The target is a ribosome hibernation promoting factor from Pseudomonadota: MHISIQANGFALTDALRAHVERRMASALGWTGARLRKLAVSLSDINGPRGGRDKRCKVQVRLAGGADVVIEDTETDLYAAIDRAANRVDRAVLRRMERQRAFAPQAQATGVADATDGGADEPAR

The starting binder is a nanobody (VHH): QLQLVESGGGLVQAGGSLRLSCTASGSYYRMGWFRQGPGKEREFVAVIWASDGSTYYVDSVKGRFTISRDNAKNTLYLQMNSLKSEDTAVYYCAADSPTDPWNTYWGKGTRVTVSS

Here is the predicted structure of the unmutated complex.
Amino acid sequence: MHISIQANGFALTDALRAHVERRMASALGWTGARLRKLAVSLSDINGPRGGRDKRCKVQVRLAGGADVVIEDTETDLYAAIDRAANRVDRAVLRRMERQRAFAPQAQATGVADATDGGADEPAR
Amino acid sequence: QLQLVESGGGLVQAGGSLRLSCTASGSYYRMGWFRQGPGKEREFVAVIWASDGSTYYVDSVKGRFTISRDNAKNTLYLQMNSLKSEDTAVYYCAADSPTDPWNTYWGKGTRVTVSS
């Protein structure tokens, strides 16, 4: 599984990358094969007098559904990552629970094509 | 490699109660319960997060099921009250390993049958 991590306006240190990877792996570990993409964007937005100006945005794409997007801003970038990871964990779990009730995995085609359903038996 | 062992399943009358247990062989980020009814896909039931003990339940079991844990025994519980025939399923314990967080570990399951 690939995690796209982008740091806007500052260096993505090894420590910061490792923290994002650990938190997102924990947050999304139950998604299994349904996790299609995970993108994390880190920003330092200017807040008044250095207020809550560290932003973490997490975008998750799941099979069969719309994206889950979580965005958190804190005074500390590690805190922003932690809070975003907790929120995306819960949001994704709820989305996956609904997908079982709302839309089962669709067939590969809009037509089952029952005329194609019988594969010829090959020679034994 | 995290091992999970469930117990506590059985046959119970509708309206009755059961308590399921799941003992883990090591550390986890979260543990929870899934179930698979006859002819159905496996569905989420309940979860507890190790970090803060917070919980989440599927709507169909809220108020009837309670997830809890005993950290000294590394054991997860599911107290199931006011059981309905719709709760008939094989119940699976699941957990994430902190050392391999992209893999979910599953128990072998314990059968719960609710008769009317």

The site is mostly helical. One target stretch runs from M24 to W30, another presents D89, R90, L93, R94 and E97, and loop residues lie around them. Numbering is sequential along each chain, with no antibody scheme applied. The structures and effects on binding described here come from prediction, so treat them as plausible estimates that have not been measured.

Each step makes one substitution in the working design, meaning the best binder up to that point.

## Step 1: position 96

Changing D to Q at position 96 leaves predicted affinity about where it was. The aspartate lies against target G29 and W30 and hydrogen-bonds to the latter. Glutamine still touches W30 but bonds to target S26, with the nanobody in a different pose. The new arrangement offers no clear advantage, so D96 stays.

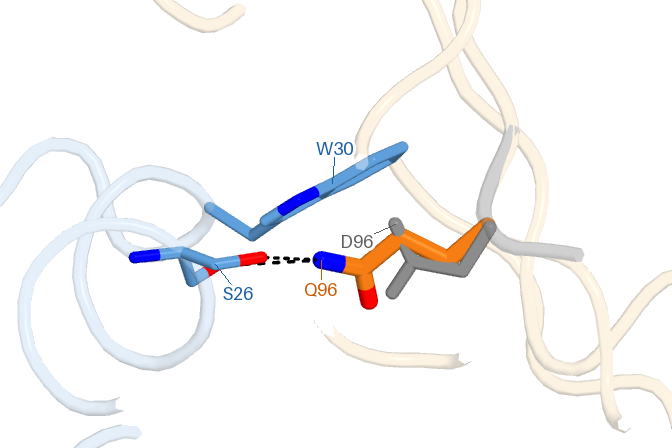
D to Q at position 96 near target S26 and W30, with the old binder overlaid on the new pose (old side chain gray, new orange, target blue). Only one of the repeated predictions is pictured each time, with dashes for its possible hydrogen bonds; the discussion ignores those that don't recur across predictions.

## Step 2: position 30

R to T at position 30 is expected to hurt. The binder's arginine hydrogen-bonds to the backbone of target S26 and A27, rests against target W30 and forms a salt bridge with target D89. With threonine, the binder cannot be placed reliably, probably because a short, neutral side chain cannot span the two helices.

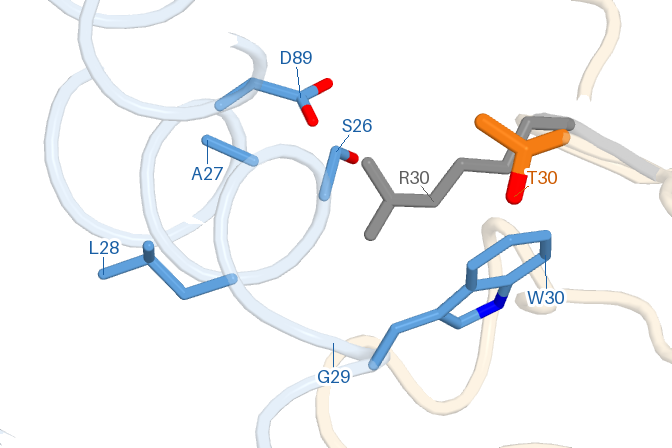
R to T at position 30, overlaid on the earlier pose, with target S26, A27, W30 and D89.

## Step 3: position 96

With D to M at position 96, predicted affinity falls. Methionine lacks the carboxylate of the residue that hydrogen-bonds to target W30, and no dependable binding mode emerges. Since glutamine is tolerated, polarity may matter more here than charge.

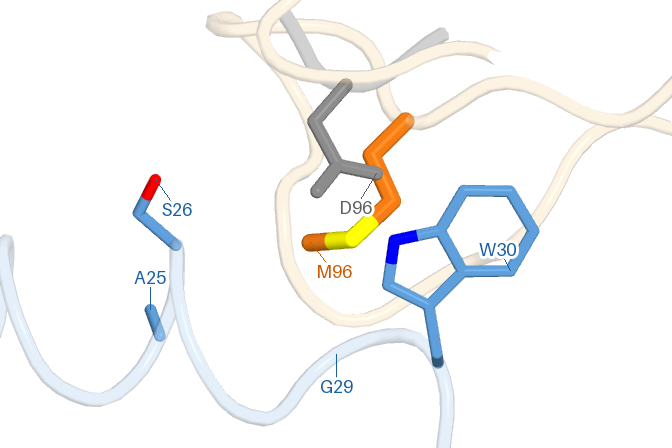
D to M at position 96, beside target A25, S26, G29 and W30.

## Step 4: position 56

Y to I at position 56 makes little predicted difference. The tyrosine only grazes target L93, R94 and E97, while isoleucine settles against them. However, the binder moves: its A94 and W102 gain contacts, its Y29 and V58 lose theirs, and its W49 gives up a hydrogen bond to target D89. These changes seem to cancel, and Y56 is retained.

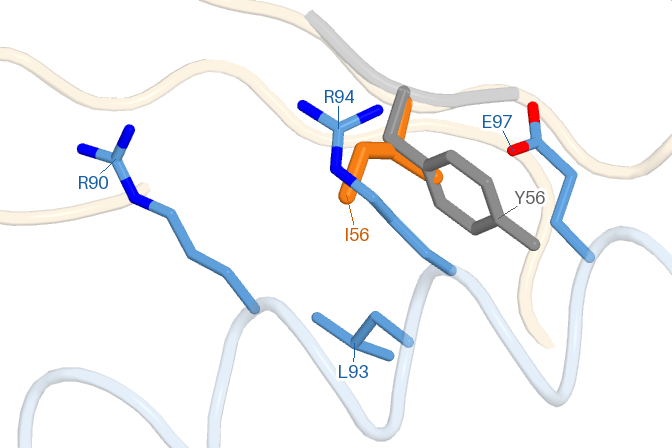
Y to I at position 56, with the old binder overlaid on the new pose, near target L93, R94 and E97.

## Step 5: position 49

Substituting W to L at position 49 is predicted to destabilize the complex. Tryptophan covers target D89, R90 and L93 and donates a hydrogen bond to D89. Leucine is hydrophobic too, but has neither the broad ring nor the donor, which may be why its placement is uncertain.

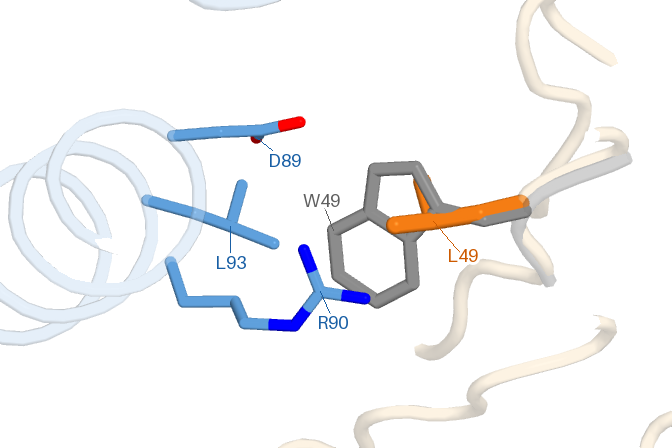
W to L at position 49, overlaid on the earlier pose, with target D89, R90 and L93.

## Step 6: position 104

T to V at position 104 is expected to help, and it enters the working design. Threonine touches target W30 and hydrogen-bonds to the backbone of target G29. Valine, with a methyl in place of the hydroxyl, gives up that bond and contacts both W30 and target P104.

As the pose adjusts, binder F34 reaches target P104, binder A94 meets target W30, and binder W102 picks up the contact with target G29 that binder D96 loses. A more continuous nonpolar surface plausibly outweighs the lost bond.

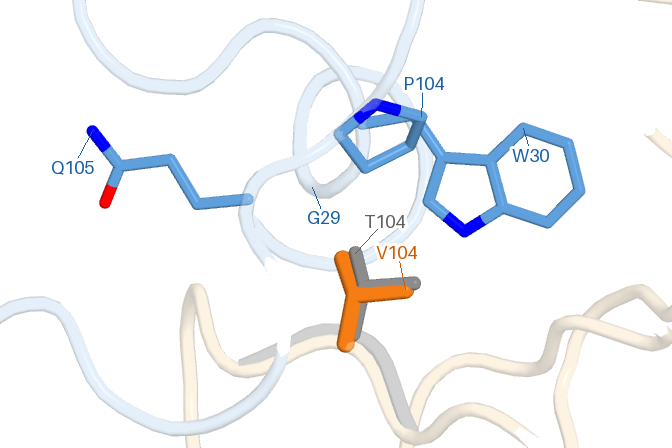
T to V at position 104, with the old binder overlaid on the new pose, near target G29, W30 and P104.

## Step 7: position 49

Going from W to D at position 49 makes predicted affinity fall sharply. The ring that covers target D89, R90 and L93 is gone, and the binder finds no convincing position. Aspartate could in principle pair with R90, but it also puts negative charge near D89, a likely cost on top of the lost surface.

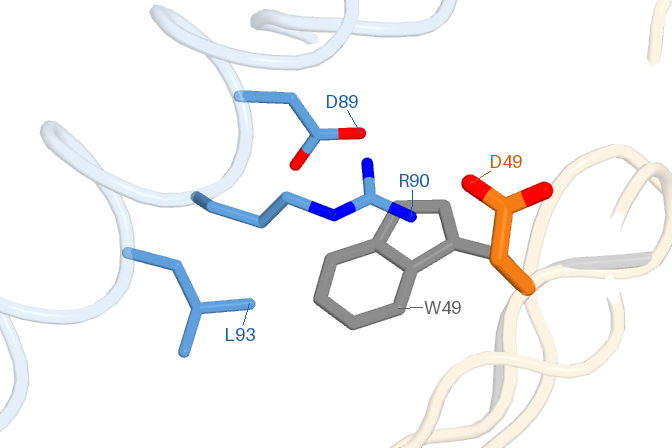
W to D at position 49, overlaid on the earlier pose, with target D89, R90 and L93.

## Step 8: position 29

Y to R at position 29 is expected to hurt badly. Tyrosine simply leans on target S26, yet with arginine the whole binding mode becomes doubtful. That modest contact does not explain so large an effect, especially as step 4 loses it at no net cost.

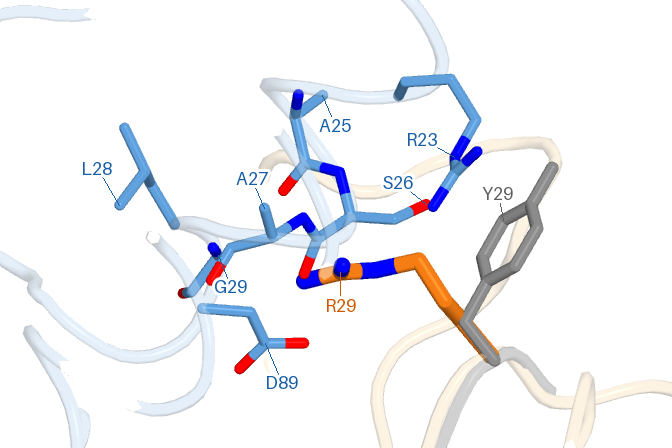
Y to R at position 29, overlaid on the earlier pose, with target R23, S26 and D89.

## Step 9: position 32

G to I at position 32 is predicted to destabilize the complex severely. Glycine sits at the very edge of target W30, and isoleucine makes no consistent target contact. The binder shifts, and its F34, V47 and A94 all lose touch with W30. The absence of a side chain probably leaves the room that this ring needs.

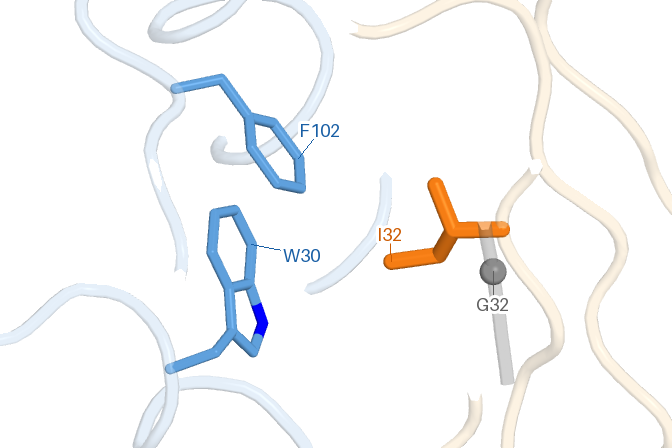
G to I at position 32, shown with target W30 and F102.

## Step 10: position 54

After S to D at position 54, predicted affinity is essentially unchanged. Serine's hydrogen bond to target R90 becomes a salt bridge. The added attraction may be offset by the cost of pulling water away from a charged group. The working design keeps serine.

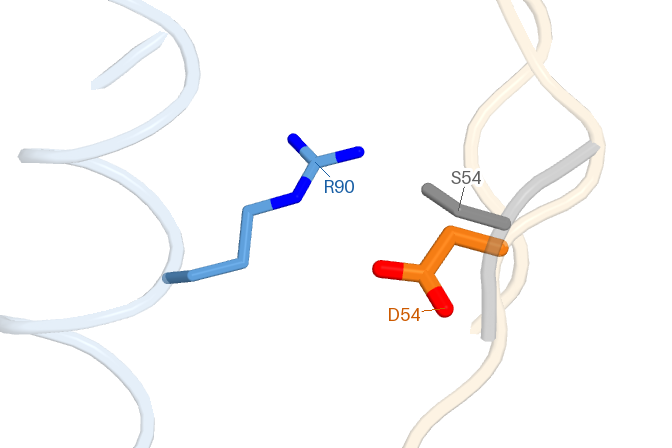
S to D at position 54, next to target R90.

## Step 11: position 56

Y to Q at position 56 brings a steep fall in predicted affinity. In the current working design, tyrosine lies along target L93 and R94 and hydrogen-bonds to target E97. The glutamine variant has no well-defined pose. Given the earlier tolerance of isoleucine, nonpolar bulk looks more important than hydrogen bonding.

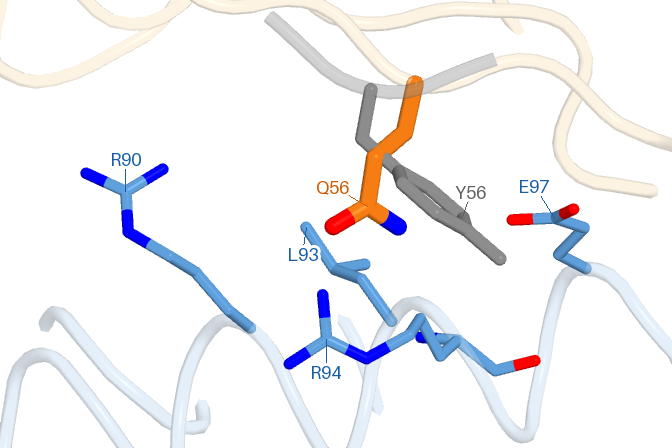
Y to Q at position 56, with target R90, L93, R94 and E97.

## Step 12: position 101

Changing P to I at position 101 is expected to hurt a great deal. Proline rests on target A25, whereas isoleucine leaves the complex poorly defined. Both are nonpolar, so the cause may be the loss of proline's backbone constraint, which could help position neighbouring binder W102.

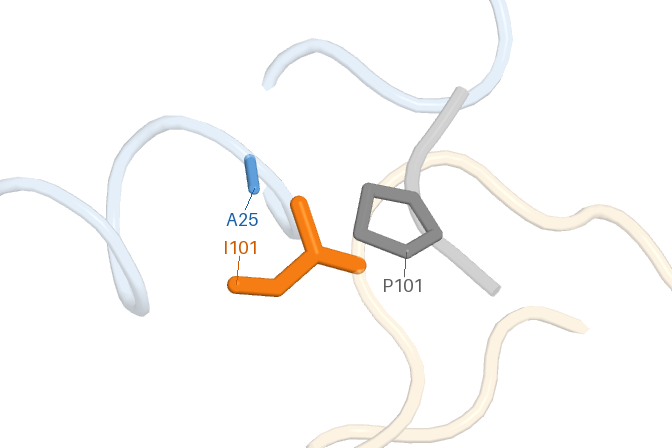
P to I at position 101, beside target A25.

## Step 13: position 30

R to L at position 30 is predicted to destabilize the complex greatly. Leucine might suit target W30, but it cannot reproduce arginine's bonds to the target backbone or the salt bridge to target D89, and no reliable arrangement appears. Together with threonine, it suggests a need for reach and positive charge.

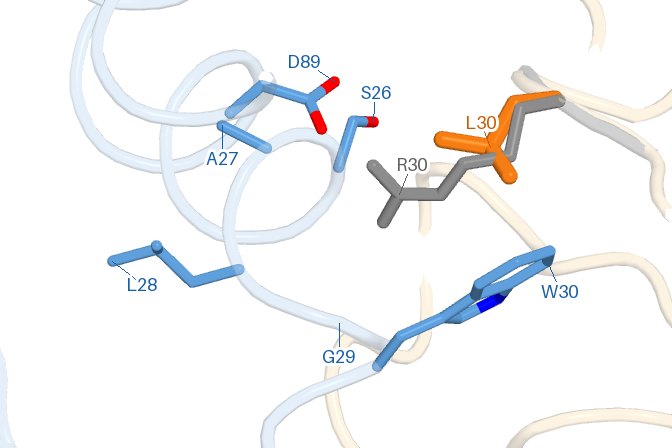
R to L at position 30, overlaid on the earlier pose, with target S26, A27, W30 and D89.

## Step 14: position 96

With D to Y at position 96, predicted affinity falls a long way. Aspartate now contacts only target W30, and the tyrosine variant cannot be positioned with confidence. A bulky ring may crowd this spot, which so far accepts only smaller polar residues.

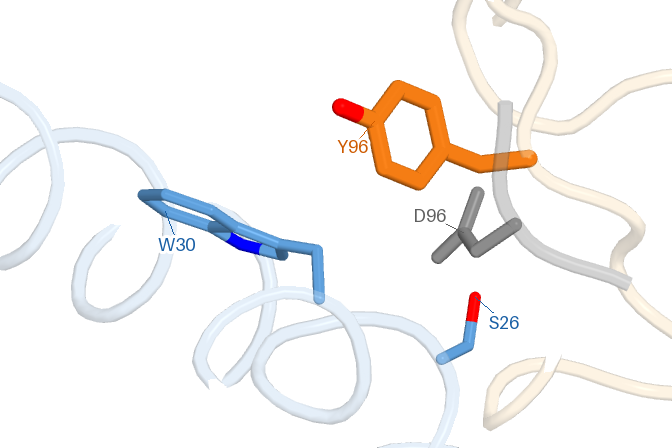
D to Y at position 96, near target S26 and W30.

## Step 15: position 56

Y to E at position 56 is expected to hurt substantially. Tyrosine's contacts with target L93, R94 and E97 give way to an uncertain pose. Repulsion from E97 may contribute, but neutral glutamine also fares very poorly, so lost nonpolar surface is the simpler explanation.

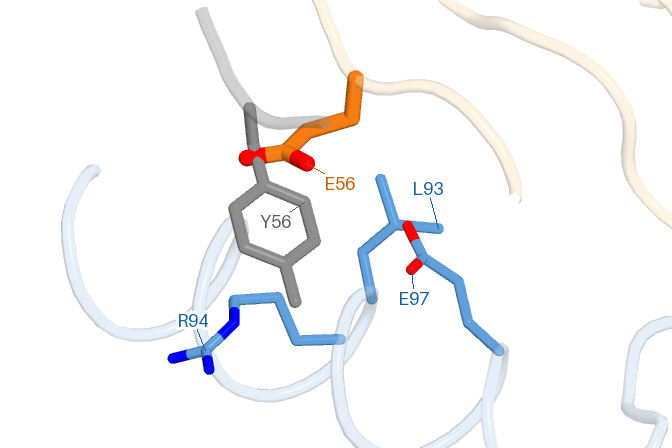
Y to E at position 56, with target L93, R94 and E97.

## Step 16: position 104

V to S at position 104 lowers predicted affinity. Serine restores the hydrogen bond to the target G29 backbone but loses valine's contacts with target W30 and P104. Binder Y29 and S97 gain hydrogen bonds, while binder R30 loses one and binder F34 and W102 shed some packing. As in step 6, nonpolar contact appears more valuable here than a hydroxyl.

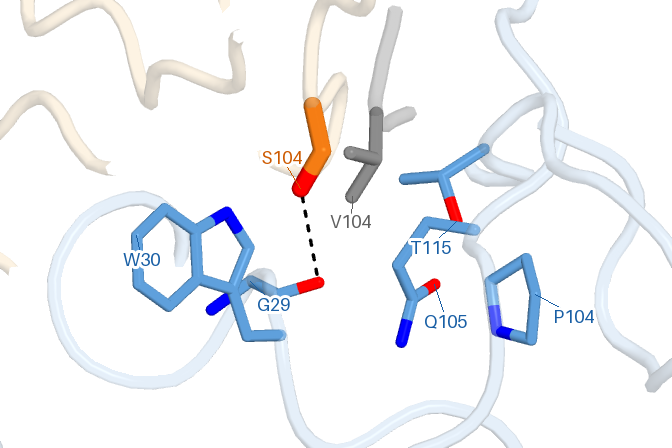
V to S at position 104, near target G29, W30 and P104.

## Step 17: position 30

R to K at position 30 is predicted to stabilize the complex greatly, and it is carried forward. Lysine preserves the salt bridge to target D89, the bond to the target S26 backbone and the contact with target W30. It drops the bond to target A27 but reaches target L93, and a shift in pose brings binder W102 against target M24.

Unlike threonine and leucine, lysine retains both charge and reach. Its compact tip may fit between the helices more comfortably than arginine's wide guanidinium group.

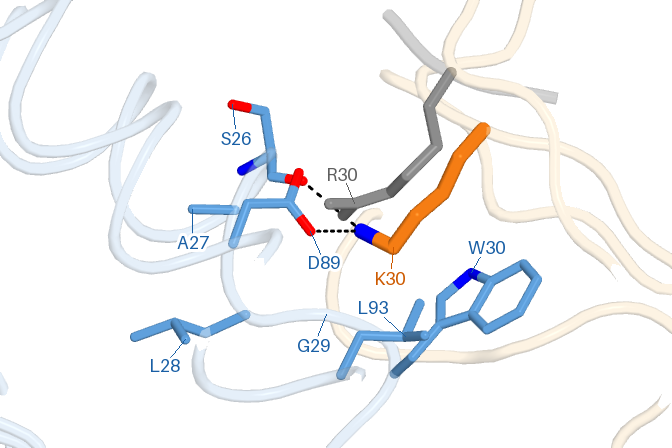
R to K at position 30, with target S26, A27, W30, D89 and L93.

## Step 18: position 102

W to R at position 102 makes predicted affinity fall heavily. Tryptophan nestles among target M1, M24, A25, L28, G29 and L35, while arginine merely skims A25 and G29. The binder moves, gaining some contacts elsewhere but separating its K30 from target L93. A flexible, charged side chain is probably a poor match for this hydrophobic patch, so W102 stays.

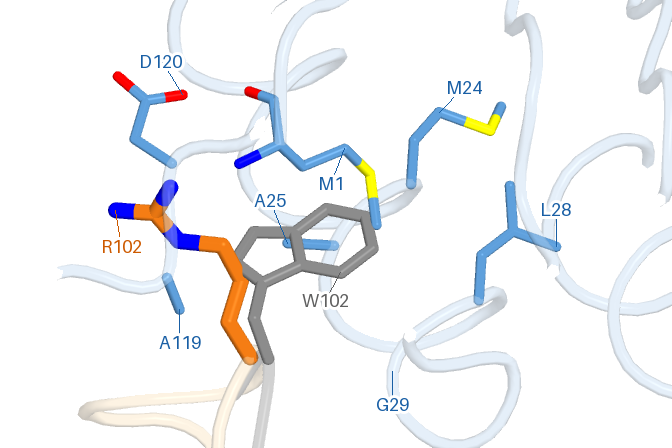
W to R at position 102, with target M1, M24, A25, L28 and G29.

## The resulting design

The best design combines T to V at position 104 with R to K at position 30. Its modelled interface is confident, and it is expected to bind much better than the starting nanobody.

Its sequence is: QLQLVESGGGLVQAGGSLRLSCTASGSYYKMGWFRQGPGKEREFVAVIWASDGSTYYVDSVKGRFTISRDNAKNTLYLQMNSLKSEDTAVYYCAADSPTDPWNVYWGKGTRVTVSS

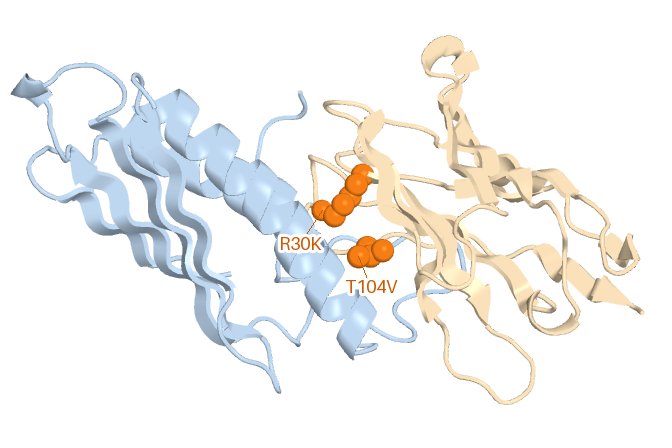
The final complex, with the target pale blue, the binder pale orange and the substituted binder side chains K30 and V104 as orange spheres.

## What this target wants

The predictions favor a binder that surrounds target W30 with mostly nonpolar side chains while leaving space for its ring. Binder F34, V47, A94 and V104 supply that surface, and G32 appears to supply the space. Valine is preferred to threonine or serine at binder position 104, although both of those form a hydrogen bond. Position 96 does best with a modest polar residue, aspartate or glutamine.

Between the target helices, the preference is for a long, positive side chain at binder position 30 that links the target S26 backbone to target D89, with lysine well ahead of arginine. On one side, binder W102 covers the hydrophobic patch around target M24 and L28, with binder P101 and Y29 along the same helix. On the other, binder W49 and Y56 lay broad rings across target L93 and its neighbours. Isoleucine is tolerated at 56 in the starting background, and either serine or aspartate at 54 can engage target R90.

In the binder, the predictions argue against filling position 32, putting short neutral residues at 30, placing methionine or tyrosine at 96, or giving up the proline at 101. They also disfavor shrinking W49 and trading the rings at 29, 56 or 102 for flexible polar or charged side chains.